# Tuning a minibinder against a Diplodia seriata BTB domain-containing protein

The target was a BTB domain-containing protein from Diplodia seriata.

Target sequence: MELPVTDANTFQMFVEWLYSRKLLLDPMEEELARMRMLPDLAFLYIFADNYDVPLLERDTMDAIISCAQKDYALPDSEVISHVYDNLPEDSPLCRLLAHEYARTGQALAGSPDDWPDRFVFEAFNATMRAKERRSALVRPAHDCTYHQHTTEAQKRACINR

Starting binder: MSLKEERKKLKELLERTREAINTLENDYYKGDLKKELKKDGSEFAKQLKKLLDFMFEHFQNLEEKLEKELEEVEEEEEEEEEEEEEEEE

The predicted pose of the binder on its target:
Amino acid sequence: MELPVTDANTFQMFVEWLYSRKLLLDPMEEELARMRMLPDLAFLYIFADNYDVPLLERDTMDAIISCAQKDYALPDSEVISHVYDNLPEDSPLCRLLAHEYARTGQALAGSPDDWPDRFVFEAFNATMRAKERRSALVRPAHDCTYHQHTTEAQKRACINR
Amino acid sequence: MSLKEERKKLKELLERTREAINTLENDYYKGDLKKELKKDGSEFAKQLKKLLDFMFEHFQNLEEKLEKELEEVEEEEEEEEEEEEEEEE
Repeated sequence: MELPVTDANTFQMFVEWLYSRKLLLDPMEEELARMRMLPDLAFLYIFADNYDVPLLERDTMDAIISCAQKDYALPDSEVISHVYDNLPEDSPLCRLLAHEYARTGQALAGSPDDWPDRFVFEAFNATMRAKERRSALVRPAHDCTYHQHTTEAQKRACINR
Repeated sequence: MSLKEERKKLKELLERTREAINTLENDYYKGDLKKELKKDGSEFAKQLKKLLDFMFEHFQNLEEKLEKELEEVEEEEEEEEEEEEEEEE
């Protein structure tokens, strides 16, 4: 069976996973990893769904969650559109990506029309649900986990900035 | 899909879109959230404001698109009804 060759990076990640069962092993410059890993893993997740590889799908989701917890850059509108075009609306990846935008407040670049309606609805619902629970803005969840503070005053200044 | 089914789906999506617009108008633009983000002043608060403004614009554009599509479907339904009446008489 011939596989599409338009996504050589995704196929390379799949081959590496076949041999090692690991996705996050390569030492990559942190800046490059922060920009590329979430888009790359999203394409791999779609690949796993398309070819019905459940173990890869699970491992890829775990890697995506790990990268999101490290605040890696979320995919842009082109990648988000591709995800929504190739996965069911109720896909865990579709929900996760929209929820991560709502959680982080990462700006949506480009034109509003570049983003799928379903993604915007889900991000909107997640944003307003968090507001309703706290009667306040969606605040950064304990951003101080990324900072070293020696006093409570420094910690409070970081949270309030 | 029949014109009637298409009209129903467009109406449902239009209602969801209008509900989102109304929520943003009442809870963010006219409500406490806008004041809290302005008072906060942090980079996160600035980013969240941009996100909310962006989603509002998206929904406004979607509302306009859906209104045009619904009008077109309703015109097609009316034409079908007129053709059926002429053929009967």

None of these binders was made or assayed, so every structure and binding effect is a computed prediction.

## Trial 1: L33F and K50E

The binder with L33F and K50E was predicted to outbind the starting design, and it became the baseline. In the binder's second helix, Leu33 had only grazed target Lys131, whereas Phe33 lay against both Lys131 and Met128. Binder position 50, in the third helix, had no lasting contact as either lysine or glutamate. Elsewhere, binder Phe44 gained target Leu137, and binder Phe54 lost target Ala109.

An aromatic ring offers a broad surface to methionine and to the hydrocarbon stem of lysine. That made L33F the likelier contributor, although this trial did not separate the changes.

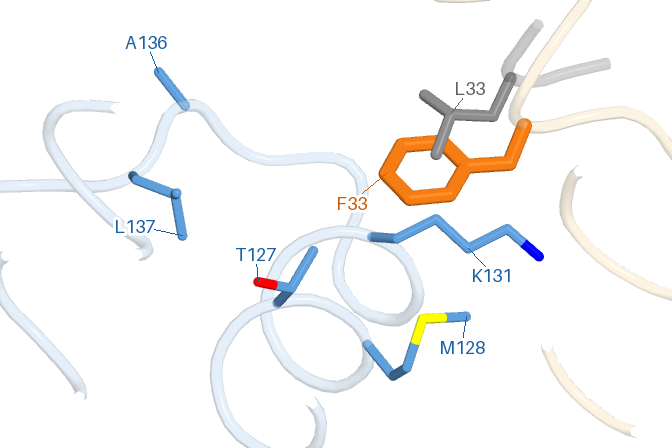
L33F, with the old side chain in gray, the new one in orange, and target Thr127, Met128, Lys131, Ala136 and Leu137 in blue. Dashes in these pictures mark polar contacts in a single prediction; the text goes by what most predictions agree on, which may be fewer bonds.

## Trial 2: L62E

The L62E variant's predicted affinity was far lower than the baseline's, so leucine stayed. Leu62, in the binder's third helix, had rested against target Asp117 and Phe121. With glutamate there, the binder could not be placed reliably, leaving only the old contacts to reason from. The change probably removed nonpolar cover from the target's phenyl ring while bringing a negative charge up to its aspartate.

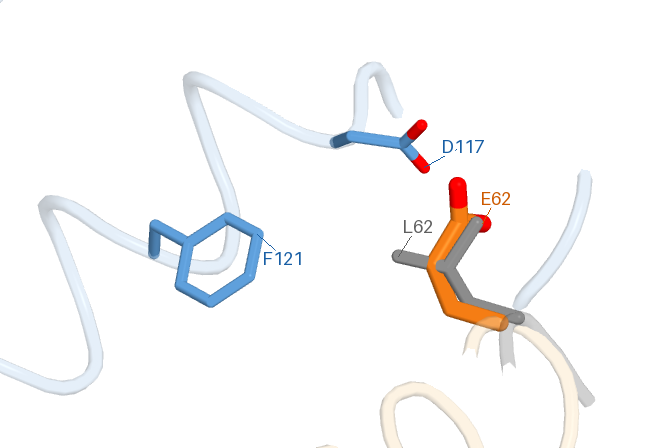
L62E, laid onto the earlier design's pose, with target Asp117 and Phe121.

## Trial 3: R16K and E57R

Against the target, the form with R16K and E57R performed about on a par with the baseline in the predictions, and neither change was kept. Lys16, in the binder's first helix, touched target Phe121 as arginine had. Arg57, in its third helix, took over glutamate's contact with target Pro112. Binder Phe44 lost target Leu137.

Both positions plausibly made contact through the carbon portions of their long side chains, which these swaps preserved, though offsetting effects could not be excluded.

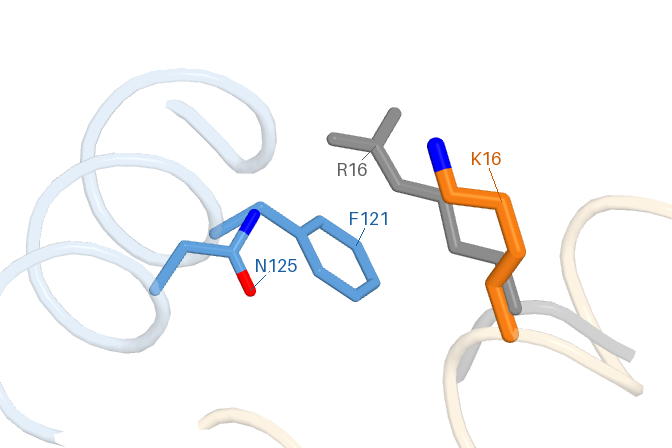
R16K, with target Phe121 and Asn125.

## Trial 4: R16E

With R16E, the complex was expected to form more readily, and this variant became the baseline. Binder Glu16 leaned on target Phe121 just as Arg16 had, and binder Phe44 again lost target Leu137, so the contacts did not explain the gain. A negative charge may have suited the neighborhood of target Arg118 better than a positive one, but no salt bridge appeared.

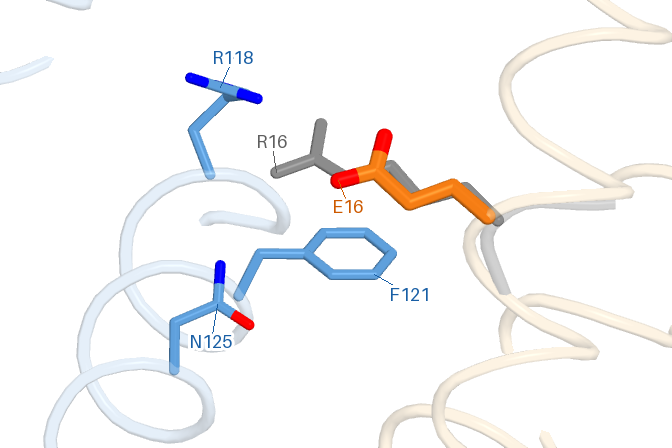
R16E, with target Arg118, Phe121 and Asn125.

## Trial 5: E16R and F33L

The model said that E16R and F33L together weakened the interface, so the baseline kept Glu16 and Phe33. These reversions left K50E as the only difference from the start. Binder position 16 still met target Phe121, and binder Leu33 met target Lys131, by then Phe33's only steady partner.

The unchanged partners offered no explanation. The result fit the earlier gains, without showing how much each reversion cost.

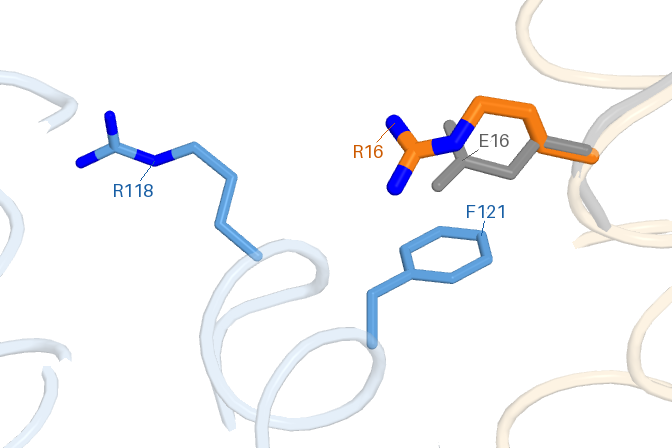
E16R, with target Arg118 and Phe121.

## Trial 6: F44Y

The binder with F44Y was predicted to outbind the baseline, and the change was carried forward. Phe44, in the binder's third helix, had sat against target Thr104. Tyr44 held that contact and added a hydrogen bond to the backbone of target Ala102.

Tyrosine is phenylalanine with a hydroxyl at the tip of the ring. The gain most likely came from that hydroxyl finding a polar partner while the ring kept its packing.

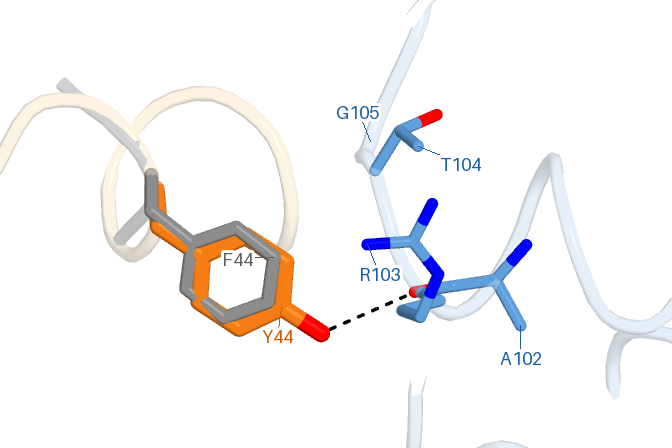
F44Y, with target Ala102, Arg103, Thr104 and Gly105.

## Trial 7: H58F

The H58F variant's computed affinity was lower than the baseline's, and histidine was retained. His58, in the binder's third helix, had hydrogen-bonded to target Asp117 and the backbone of target Pro112 while touching target Val120. Phe58 touched the same residues but could not form those bonds.

Binder Tyr44 also lost its bond to target Ala102, and binder Asn61 let go of target Asp113. New contacts from binder Leu51 to target Gly105 and from binder Leu52 to target Thr127 did not compensate. A nonpolar ring probably left the target's carboxylate and backbone carbonyl poorly satisfied.

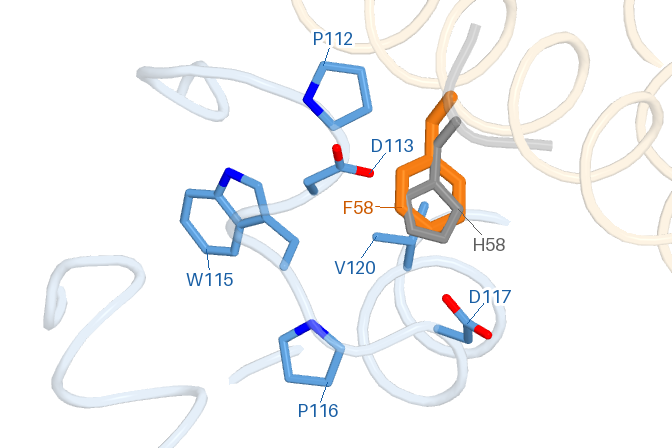
H58F, with target Pro112, Asp113, Trp115, Pro116, Asp117 and Val120.

## Trial 8: D27E

The D27E form was predicted to perform about as well as the baseline, which stayed unchanged. Asp27, in the binder's first helix, had scarcely reached target Lys131, while the longer Glu27 formed a salt bridge with it. Such pairs often yield little near solvent, where both charges are already well hydrated and pairing restricts flexible side chains. That may have been the case here.

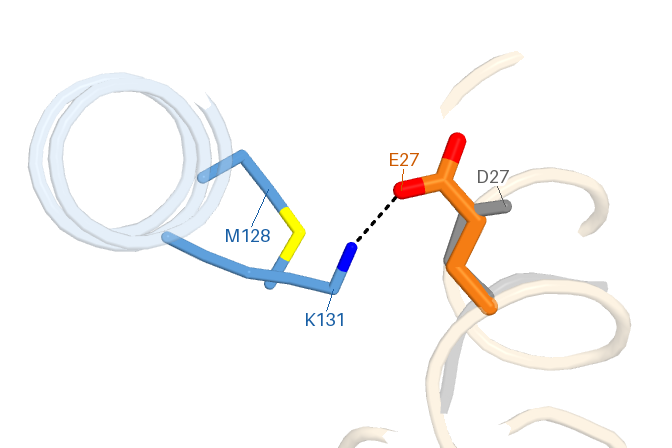
D27E, with target Met128 and Lys131.

## Trial 9: A20Y

With A20Y, the complex was expected to form far less readily, so alanine stayed. Ala20, in the binder's first helix, had nestled against target Phe124. Tyr20 touched target Phe121 as well and hydrogen-bonded to target Asn125.

The added contacts did not account for such a large loss. Presumably alanine let the helices approach closely, and accommodating a bulky ring strained that fit.

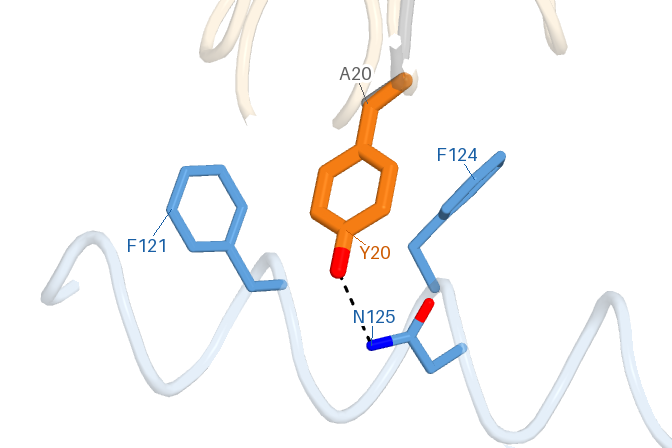
A20Y, with target Phe121, Phe124 and Asn125.

## Trial 10: F59V

According to the model, F59V greatly weakened the interface, and it was dropped. Phe59, in the binder's third helix, had covered a hydrophobic patch formed by target Val120, Phe121 and Phe124. The valine variant had no dependable bound arrangement. Valine is nonpolar too, but it was probably too short to fill the ring's space, and its branched shape is less favorable in a helix.

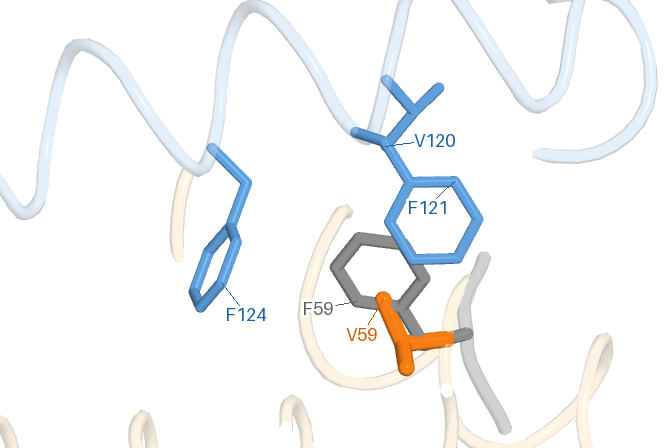
F59V, laid onto the earlier design's pose, with target Val120, Phe121 and Phe124.

## Trial 11: E57P

The binder with E57P was predicted to fall far short of the baseline, so Glu57 remained. Binder Pro57 still touched target Pro112, and binder Leu48 gained a contact with target Thr127. The likely trouble lay in the binder's own backbone. Proline lacks the amide hydrogen that helical bonding needs, and here it sat within the third helix, directly before His58 and Phe59.

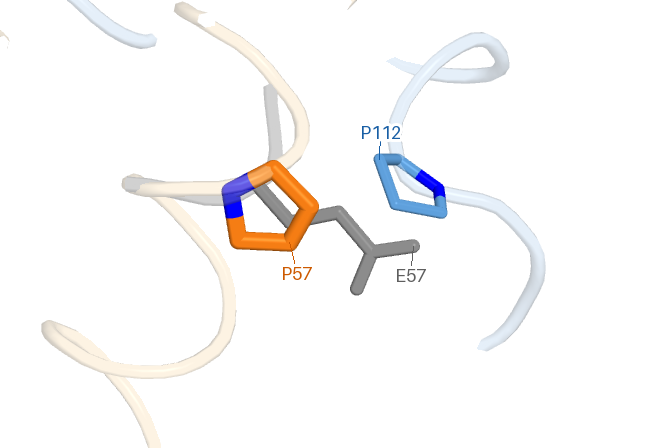
E57P, with target Pro112.

## Trial 12: F59Y

The F59Y variant's predicted affinity was far below the baseline's, and phenylalanine was kept. Whereas binder Phe59 had fitted against target Val120, Phe121 and Phe124, the tyrosine variant gave no trustworthy placement.

The same substitution had helped at binder position 44, where a hydrogen-bond partner was available. Here the hydroxyl would probably have been crowded into nonpolar surroundings, giving up water with nothing in return.

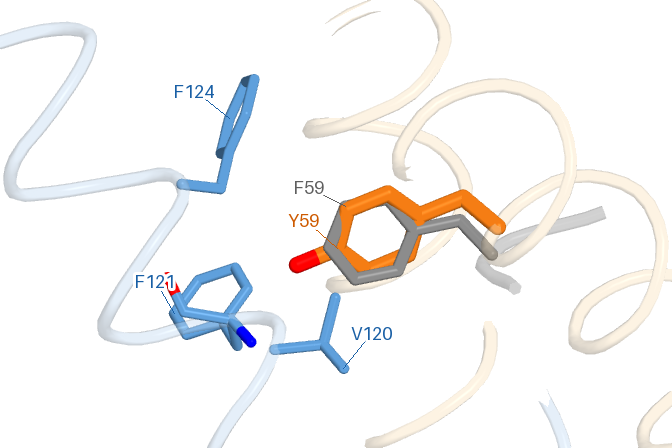
F59Y, with target Val120, Phe121 and Phe124.

## Trial 13: D27W

Against the target, the D27W form performed worse than the baseline in the predictions and was set aside. Binder Trp27 lay against target Lys131, which Asp27 had only brushed, so fuller contact did not translate into a gain. Since aspartate and glutamate had fared alike, the loss may have reflected the removal of negative charge near the lysine, the bulk of the indole, or both.

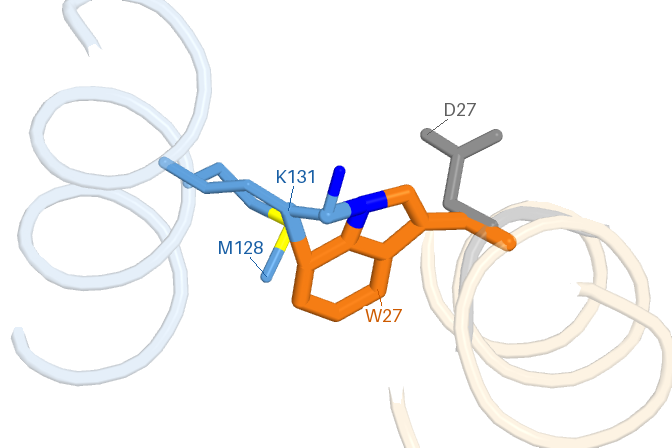
D27W, with target Met128 and Lys131.

## Trial 14: H58K

With H58K, the complex was expected to form about as readily as before, and the baseline kept His58. Binder Lys58 preserved the hydrogen bond to the backbone of target Pro112, added one to the backbone of target Trp115 and formed a salt bridge with target Asp117. It also lay along the target's Pro112, Asp117 and Val120. Meanwhile, binder Met55 lost target Ala123, and binder Asn61 lost target Asp113.

Set beside H58F, this suggested that donating hydrogen bonds mattered more here than having a ring.

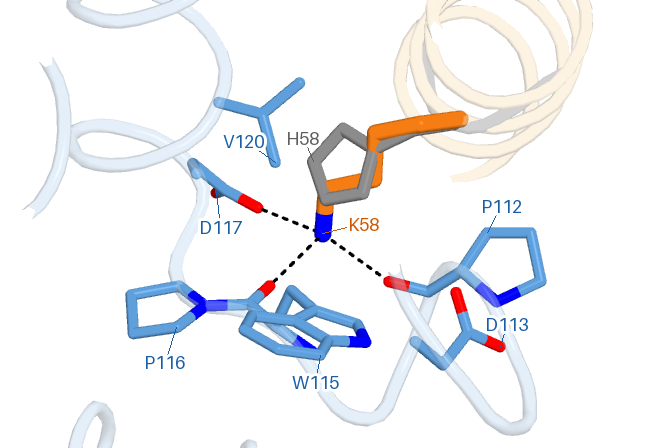
H58K, with target Pro112, Asp113, Trp115, Pro116, Asp117 and Val120.

## Trial 15: F33A

The model indicated that F33A weakened the interface, so Phe33 stayed. Binder Ala33 hardly reached target Lys131, where the ring had rested, and binder Tyr44 lost its hydrogen bond to target Ala102. This single change supported the value of a large side chain at position 33, whether through direct packing or through helping to seat the binder.

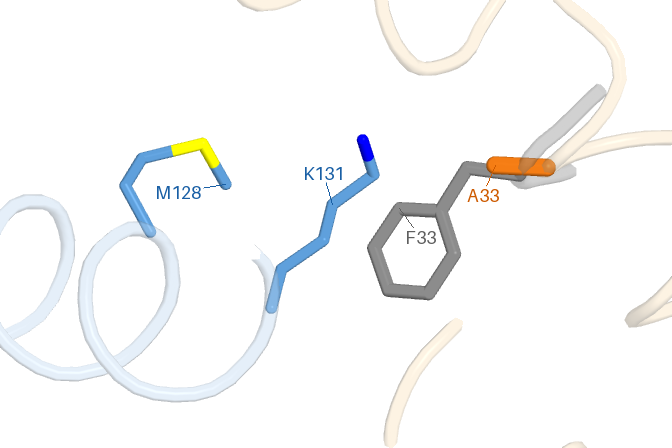
F33A, with target Met128 and Lys131.

## Trial 16: T23I and H58F

The binder with T23I and H58F was predicted to underperform the baseline, and neither change was adopted. In the binder's first helix, Thr23 had touched target Phe124, and Ile23 reached target Met128 too. Binder Phe58 again lay against target Pro112, Asp117 and Val120 without histidine's hydrogen bonds.

As in trial 7, binder Leu51 gained target Gly105, binder Tyr44 lost its bond to target Ala102, and binder Asn61 lost target Asp113. That resemblance pointed to H58F as the likely cause. T23I did not rescue it, and its effect alone remained unknown.

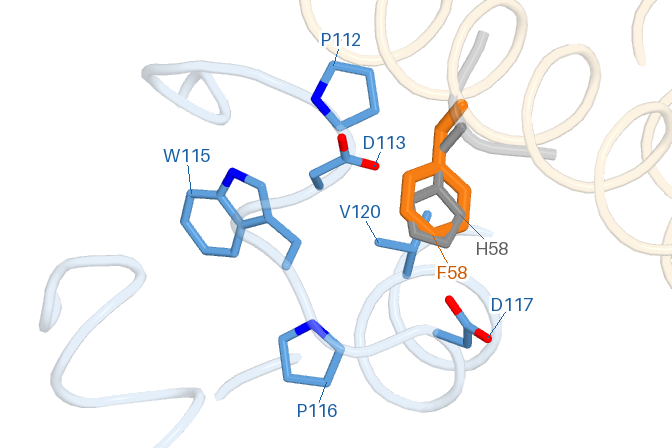
H58F, with target Pro112, Asp113, Trp115, Pro116, Asp117 and Val120.

## The best design and what this target wanted

The best design came from trial 6 and carried R16E, L33F, F44Y and K50E. It was predicted to bind far better than the start, with a confidently modelled interface.

Final binder: MSLKEERKKLKELLEETREAINTLENDYYKGDFKKELKKDGSEYAKQLKELLDFMFEHFQNLEEKLEKELEEVEEEEEEEEEEEEEEEE

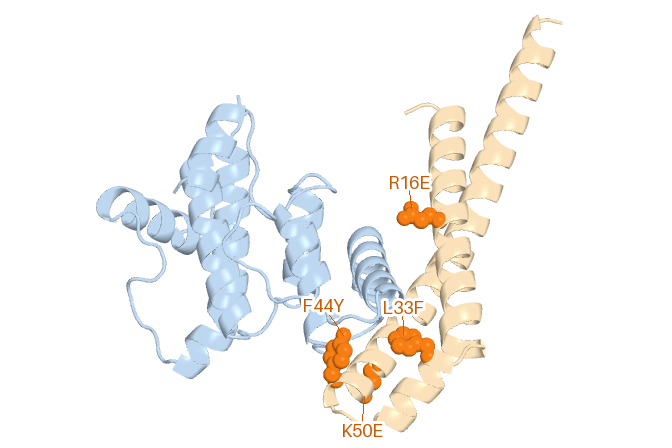
The whole final complex, with the target in pale blue, the binder in pale orange and the side chains that differ from the start as orange spheres.

The predictions favored a close, nonpolar fit over target Val120, Phe121 and Phe124, with phenylalanine at binder position 59, leucine at 62 and a small alanine at 20. Binder Leu13, Thr23, Leu24 and Met55 also lined that patch, while binder Leu51 and Phe54 covered the target loop around Leu108, though none of these was changed on its own.

Around that core, they favored hydrogen-bond donors on the binder: histidine or lysine at 58 for target Pro112 and Asp117, and tyrosine at 44 for target Ala102. They also preferred phenylalanine at binder position 33, glutamate over arginine at 16, and either acidic residue over tryptophan at 27.

The changes to avoid, by these predictions, were a negative charge at binder position 62, a bulky ring at 20, a smaller or hydroxyl-bearing residue at 59, a nonpolar ring at 58 and proline within the third helix at 57. Extra contacts alone did not ensure better predicted binding when a side chain's size or polarity was a poor match for its site.